The target is a response regulator from Plastoroseomonas hellenica, possibly a single domain of the protein.

Target sequence: MDKKAAVLVVEDEWPIAEMIAHILRRLGYEVLGEAPSVRVAMDMIDGGPDLALLDIQLGRETSYPVADELARRGIPFAFVTSYSRQDLPERFARCLLLSKPFGERALQGLLNELQQARLTGSAGA

Starting nanobody (VHH) binder, numbered sequentially along the chain: QVQLQESGGGLVQAGGSLRLSCAASGSTSSIYNTDWDRQAPGKQRELVATINRSGYTYYADSVKGRFTISRDNAKNTVYLQMNSLKPEDTAVYYCNARLGILPNDKALYWGQGTQVTVSS

Co-folded model of the target and the binder:
Amino acid sequence: MDKKAAVLVVEDEWPIAEMIAHILRRLGYEVLGEAPSVRVAMDMIDGGPDLALLDIQLGRETSYPVADELARRGIPFAFVTSYSRQDLPERFARCLLLSKPFGERALQGLLNELQQARLTGSAGA
Amino acid sequence: QVQLQESGGGLVQAGGSLRLSCAASGSTSSIYNTDWDRQAPGKQRELVATINRSGYTYYADSVKGRFTISRDNAKNTVYLQMNSLKPEDTAVYYCNARLGILPNDKALYWGQGTQVTVSS
Repeated sequence: MDKKAAVLVVEDEWPIAEMIAHILRRLGYEVLGEAPSVRVAMDMIDGGPDLALLDIQLGRETSYPVADELARRGIPFAFVTSYSRQDLPERFARCLLLSKPFGERALQGLLNELQQARLTGSAGA
Repeated sequence: QVQLQESGGGLVQAGGSLRLSCAASGSTSSIYNTDWDRQAPGKQRELVATINRSGYTYYADSVKGRFTISRDNAKNTVYLQMNSLKPEDTAVYYCNARLGILPNDKALYWGQGTQVTVSS
């Protein structure tokens, strides 16, 4: 119970990324990194995050390639975004999504779901 | 293991309603997501609605506002309430169950399907 998980935050708006990182640390998570772009996020995935939180719109690009790579590696993730669920490609319809704006309680609930899914899947036995 | 049985399909006139049921039996505690998919003749299977263990829901755009997915934990049954039905809702409806939340996780358990036919 002392260590929860290392979390990658993919968000191009620095104040939002820092707010999320602050909440993560208060809740006992490690922040692996804060990536403002797909390229930086892809590099940081090699660092082995346990979970990820993704905004969808990153400037002129979307985080969908990051989501696809996380799925390929089996890393649970959720979208934290102003997009509505109906705007998502169908392949992401089953993913967790937290709408902006959000409070700490909502983010905590999202993280609890991700952590539970990770631990259940990683228990494997 | 887990078995899923759909029921509630049938013939209904446009504008009508049906409620589909997906009853789960066996070792159901491992299920994370339960989905309703549908497949019309000559078309690919499409996701209609999903509900996860925590009650989080999703709906395809084509059914949003008309369909409601819900769960009765005491009966281990997931429902799809379909209102304002249209002829284009005609399809075989399948429930399925997944153990994970990743987009590439495959459904491990499928029902046999229930036919919904909406006449104009």

All structures and binding outcomes described here come from computation, and none has been measured.

## Variant 1: Asp35Arg

Asp35Arg, in the binder's CDR1, is predicted to strongly destabilize the complex relative to the starting design. Asp35 packs against Arg94, in a target loop, and forms a salt bridge with it. The variant cannot be docked with confidence, probably because charge reversal turns that attraction into repulsion. The starting design remains the reference, meaning the best design so far, from which each variant is made and against which it is judged.

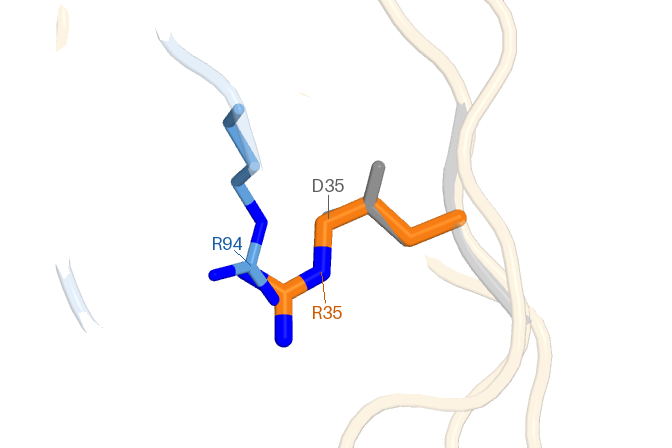
Asp35Arg laid onto the reference pose near target Arg94, with the old side chain in gray, the new one in orange and the target in blue. Throughout, dashed lines are the polar contacts of just the one model drawn; the discussion ignores those that don't recur across predictions.

## Variant 2: Leu102Gly/Asn104Asp

The CDR3 pair Leu102Gly/Asn104Asp is predicted to destabilize the complex severely. In the reference, Leu102 rests on target Gly74 and Phe77, while Asn104 contacts Ala71 and hydrogen bonds to its backbone. No reliable binding mode emerges for the variant. Glycine removes a hydrophobic side chain and aspartate removes a hydrogen bond donor, so either could be responsible. Neither is kept.

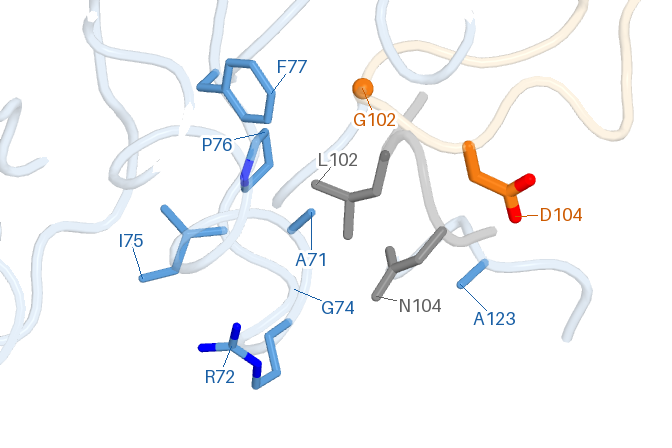
Leu102Gly/Asn104Asp with target Ala71, Arg72, Gly74 and Phe77.

## Variant 3: Ile101Trp

With Ile101Trp in CDR3, the complex is predicted to be less stable, and the replacement is discarded. Ile101 lies against target Leu96 and the helical residue Ala117. The variant's placement on the target is uncertain. Tryptophan is also hydrophobic, but its broad, rigid ring may be too large for this space.

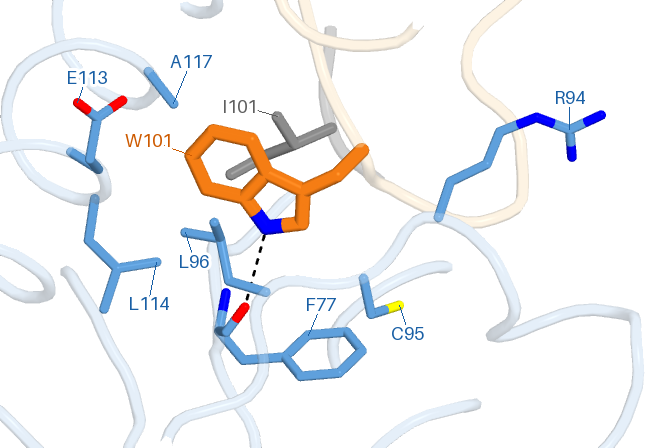
Ile101Trp with target Phe77, Leu96, Leu114 and Ala117.

## Variant 4: Leu102Thr

Leu102Thr is predicted to destabilize the complex and is not retained. The leucine's packing on target Gly74 and Phe77 gives way to a model with no dependable pose. Threonine is shorter and partly polar, and probably covers this nonpolar patch less well.

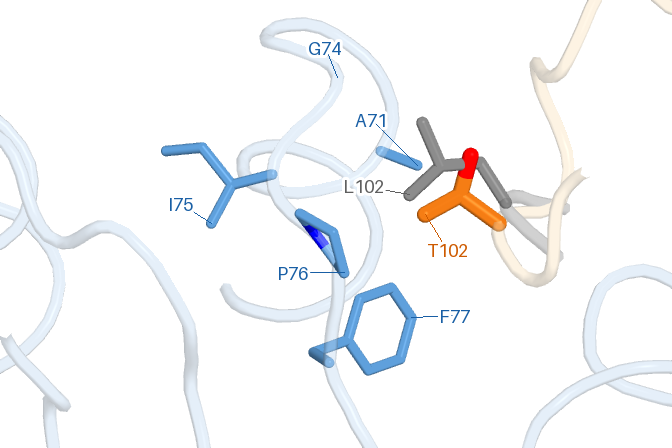
Leu102Thr with target Gly74, Ile75, Pro76 and Phe77.

## Variant 5: Leu102Glu

Leu102Glu, at the same CDR3 position, brings a large predicted destabilization. No convincing interface is obtained. Burying a carboxylate against target Gly74 and Phe77 would strip it of water without supplying a countercharge, which may explain why it fares worse than threonine. The reference keeps leucine.

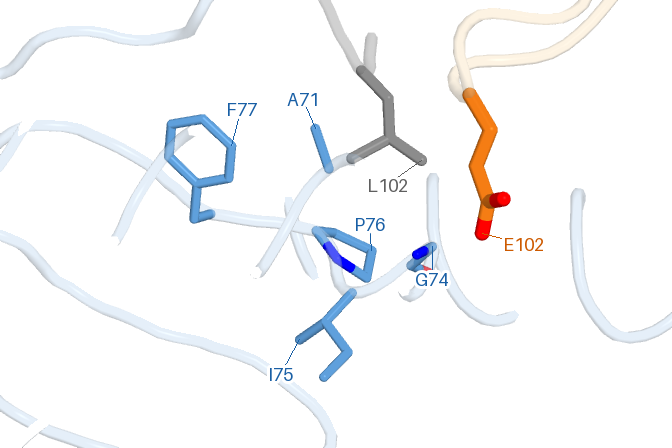
Leu102Glu laid onto the reference pose near target Gly74 and Phe77.

## Variant 6: Ile101Val

Ile101Val is predicted to stabilize the complex. Valine preserves the contacts with target Leu96 and Ala117 despite being one carbon smaller. Elsewhere, binder Tyr32 now packs on Leu96 and binder Tyr58 on Gln86, while framework Leu47 loses contact with Arg94. Taken with the tryptophan result, this suggests that a compact hydrophobic residue lets the binder settle more favorably. The variant becomes the reference.

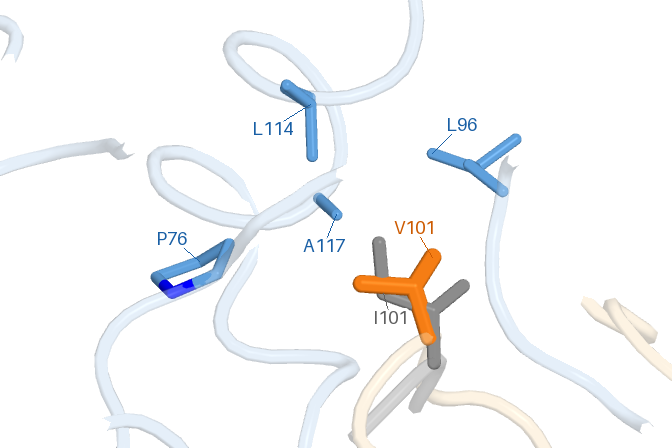
Ile101Val with target Pro76, Leu96, Leu114 and Ala117.

## Variant 7: Tyr58Leu

In CDR2, Tyr58Leu is predicted to destabilize the complex markedly and is dropped. Tyr58 spreads across target Arg85, Gln86, Glu90 and Ala93 and hydrogen bonds to the backbone of Leu88. With leucine, the binding mode is unresolved. The likely cause is that leucine offers neither the flat ring nor the hydroxyl suited to this largely polar surface.

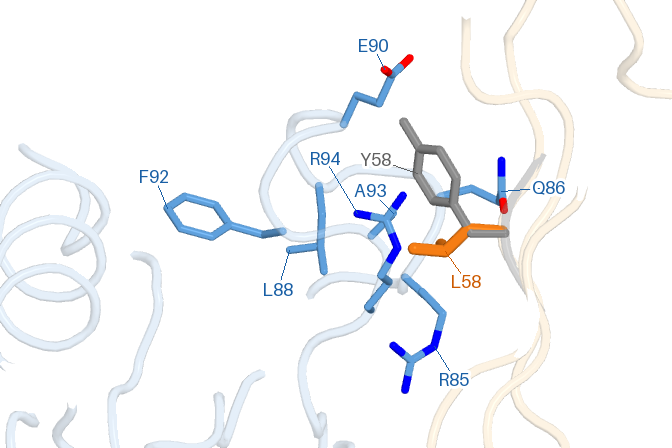
Tyr58Leu laid onto the reference pose near target Arg85, Gln86, Leu88, Glu90 and Ala93.

## Variant 8: Arg98Gln

Arg98Gln, in CDR3, is predicted to leave the complex much less stable. Binder Arg98 packs against target Arg94, bringing two positive charges close together. Glutamine would relieve that repulsion, yet the variant has no trustworthy pose. The packing may be worth more than the repulsion costs, or Arg98 may help shape the loop. Arginine stays in the reference.

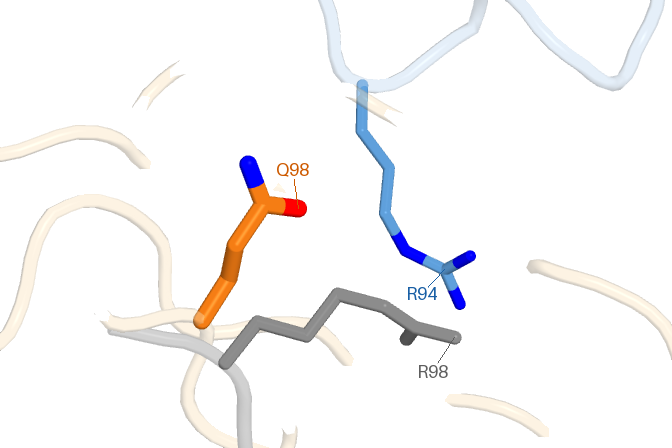
Arg98Gln with target Arg94.

## Variant 9: Asp35Val

A large destabilization is predicted for Asp35Val in CDR1, so it is not adopted. Valine cannot form the salt bridge with target Arg94, and the binder no longer docks reliably. Since a neutral residue and a positive one both fare badly here, the negative charge itself appears to matter.

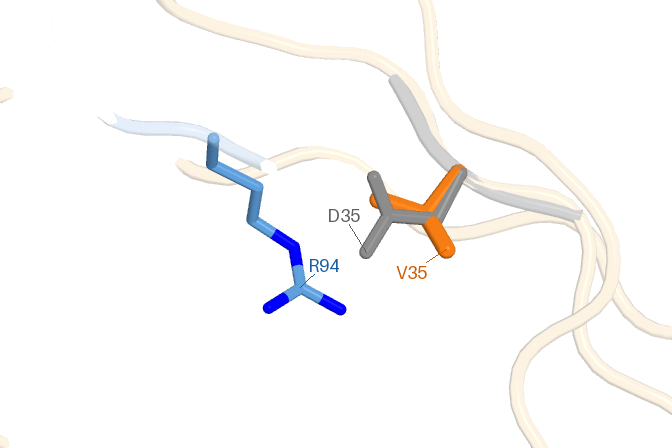
Asp35Val laid onto the reference pose near target Arg94.

## Variant 10: Leu102Gly

On its own, Leu102Gly is predicted to strongly destabilize the complex and is set aside. In the current reference, Leu102 touches target Gly74, Phe77 and Ala123. Glycine leaves no side chain to make these contacts and may also loosen CDR3, and the resulting pose is uncertain. This replacement could therefore have been enough to account for variant 2.

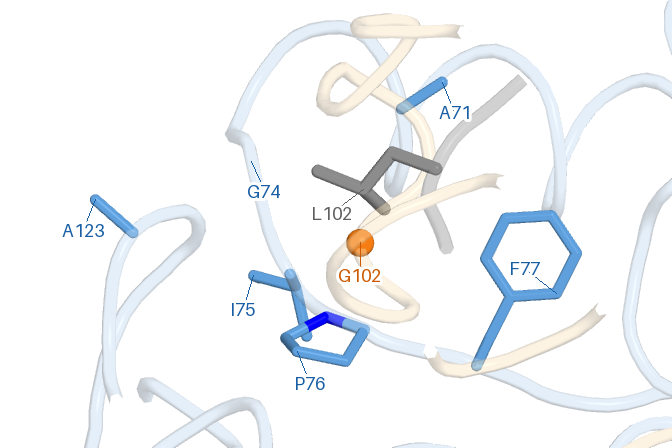
Leu102Gly with target Gly74, Phe77 and Ala123.

## Variant 11: Tyr32Arg

Tyr32Arg, in CDR1, is predicted to strongly stabilize the complex. Whereas the tyrosine packs on target Leu96, the arginine forms a salt bridge with Glu113 on a target helix. Binder Tyr58 also gains a hydrogen bond to the backbone of Glu90. A long, positive side chain appears to suit this position because it can reach the nearby acid. The variant is adopted as the reference.

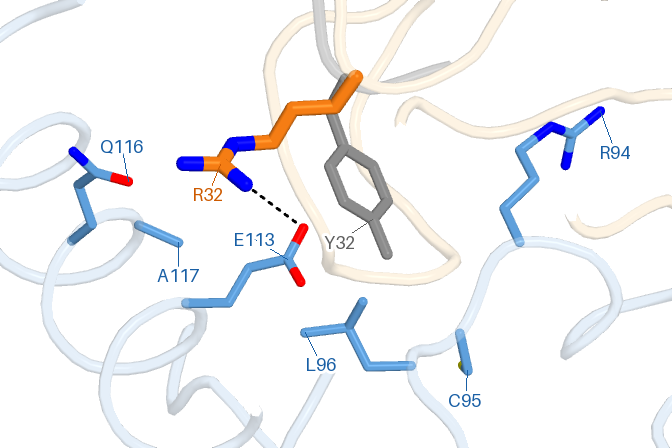
Tyr32Arg with target Leu96, Glu113, Gln116 and Ala117.

## Variant 12: Arg98Lys

Arg98Lys is predicted to destabilize the complex substantially, and the reference is unchanged. The binder cannot be placed with confidence. Lysine retains the like charge beside target Arg94 but lacks arginine's flat guanidinium group, which may be what makes close packing tolerable. The glutamine and lysine results together suggest that charge alone does not govern this position.

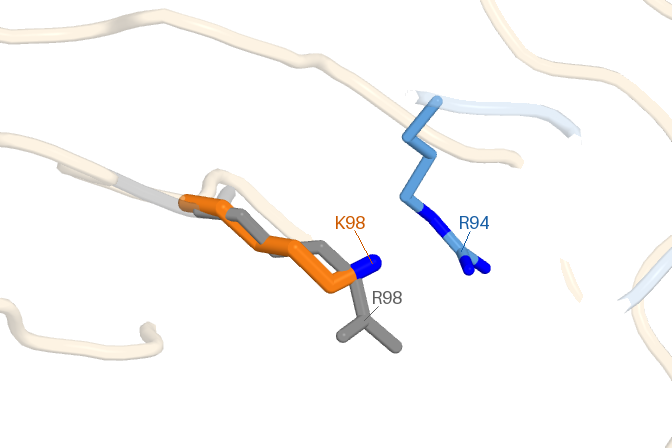
Arg98Lys laid onto the reference pose near target Arg94.

## Variant 13: Pro103Leu

Predicted stability falls sharply with Pro103Leu in CDR3, which is not carried forward. Pro103 nestles among target Ala71, Phe77, Phe92 and Cys95, whereas the leucine variant lacks a well-defined binding mode. Proline's compact ring probably both fits this hydrophobic pocket and holds the loop in shape, and leucine would alter both properties.

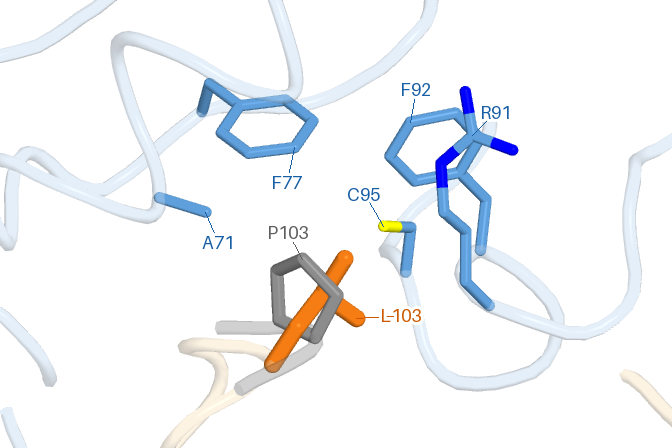
Pro103Leu with target Ala71, Phe77, Phe92 and Cys95.

## Variant 14: Leu102Tyr

Leu102Tyr is predicted to destabilize the complex considerably and is also discarded. Leucine's contacts with target Gly74 and Phe77 are not replaced by any reliable arrangement. Smaller, charged and now larger aromatic residues all do worse, suggesting that the patch selects for a medium-sized aliphatic side chain.

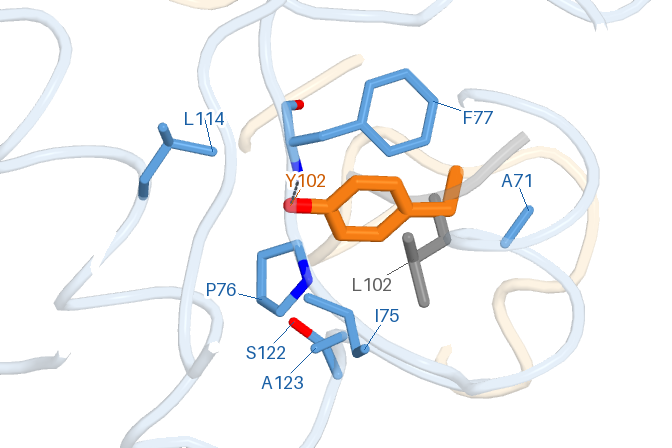
Leu102Tyr with target Ala71, Pro76, Phe77 and Ala123.

## Variant 15: Arg98His/Leu108Ala

Together, the CDR3 replacements Arg98His/Leu108Ala are predicted to stabilize the complex. His98 still packs on target Arg94, but a hydrogen bond takes the place of the like-charge contact. Position 108 has no persistent contact with the target as either leucine or alanine. Binder Val101 gains packing on Pro76, and Asp35 loses its packing on Arg94 while keeping the salt bridge.

Histidine's flat, mostly neutral ring may preserve a fit that glutamine and lysine cannot, without arginine's repulsion. However, neither replacement is tested alone, and Ala108 could act through loop shape. Both enter the reference.

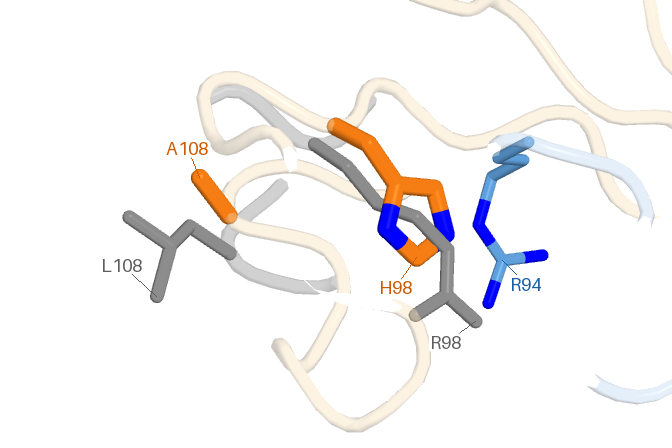
Arg98His/Leu108Ala with target Arg94.

## Variant 16: Asn104Asp

Asn104Asp alone is predicted to destabilize the complex severely and is not kept. Asn104 packs on target Ala71 and hydrogen bonds to its backbone, but aspartate only grazes that residue. Binder Arg32 and Asp35 gain packing on Ala117 and Arg94, respectively, while binder Thr50 loses contact with Arg94. The asparagine amide probably donates its hydrogen bond to a backbone carbonyl, a role that the similarly sized carboxylate cannot fill.

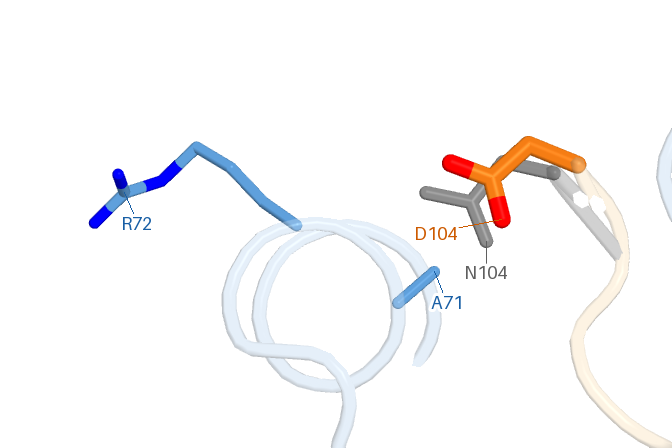
Asn104Asp with target Ala71 and Arg72.

## Variant 17: Tyr58Met/Tyr59Phe

For Tyr58Met/Tyr59Phe in CDR2, the prediction is a much less stable complex. Met58 retains only the contact with target Ala93, giving up packing on Arg85, Gln86 and Glu90 and hydrogen bonds to the Leu88 and Glu90 backbones. Tyr59 makes a backbone hydrogen bond to Gln86, which Phe59 scarcely reaches, and framework Lys64 also loses Gln86. The losses at position 58 agree with the Tyr58Leu result, although the two replacements cannot be separated here. Both tyrosines remain in the reference.

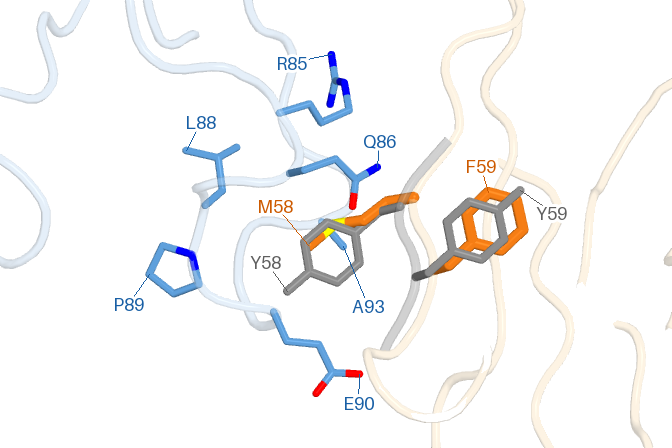
Tyr58Met/Tyr59Phe with target Arg85, Gln86, Leu88, Glu90 and Ala93.

## Variant 18: Asn52Thr/Tyr56Phe

Asn52Thr/Tyr56Phe, also in CDR2, is predicted to strongly destabilize the complex. Position 52 makes only marginal contact with target Arg85 before and after, while Phe56 packs on Arg85 more closely than the tyrosine does. These local contacts do not explain the result. Binder Tyr58, however, loses its hydrogen bonds to the backbones of target Leu88 and Glu90, suggesting that one or both replacements shift CDR2. Neither is retained.

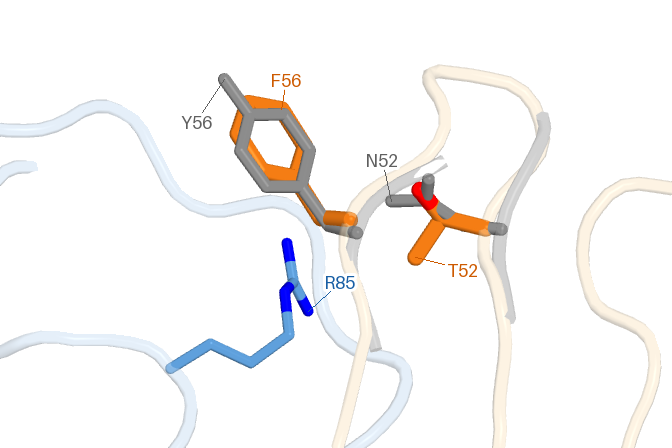
Asn52Thr/Tyr56Phe with target Arg85.

## Final design and target preferences

The best design is variant 15, which carries Tyr32Arg/Arg98His/Ile101Val/Leu108Ala. Its interface is modelled with confidence, and it is predicted to form a much more stable complex than the starting design.

Final sequence: QVQLQESGGGLVQAGGSLRLSCAASGSTSSIRNTDWDRQAPGKQRELVATINRSGYTYYADSVKGRFTISRDNAKNTVYLQMNSLKPEDTAVYYCNAHLGVLPNDKAAYWGQGTQVTVSS

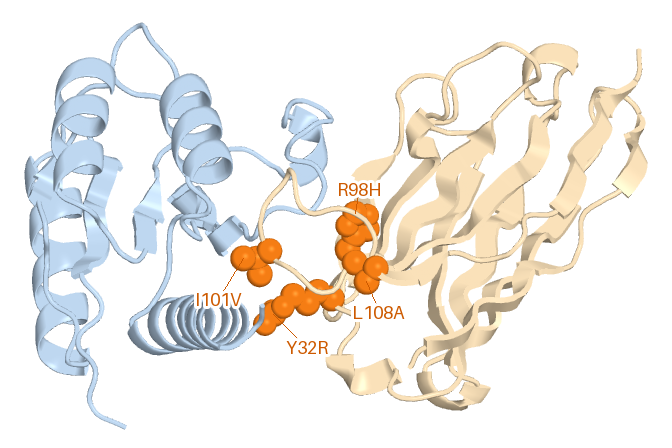
The final complex, with the target in pale blue, the binder in pale orange and side chains that differ from the start as orange spheres.

The predictions favor a binder that matches two target charges, with Asp35 opposite Arg94 and Arg32 opposite Glu113. Beside Arg94, they favor histidine at binder position 98, though only tested together with Ala108.

On the target's hydrophobic surface, they favor closely sized CDR3 side chains: a compact Val101 against Pro76, Leu96 and Ala117, an aliphatic Leu102 against Gly74 and Phe77, and Pro103 among Ala71, Phe77, Phe92 and Cys95. The target's exposed backbone is best served by the neutral amide of Asn104 at Ala71, and by Tyr58, which bonds to Leu88 and Glu90 while its ring covers the neighboring side chains.

The predictions disfavor losing the negative charge at binder position 35, glutamine or lysine at 98, a bulky ring at 101, and small, polar, charged or aromatic residues at 102. They also argue against leucine at 103, a carboxylate at 104, and CDR2 changes that remove Tyr58 or disturb its hydrogen bonds.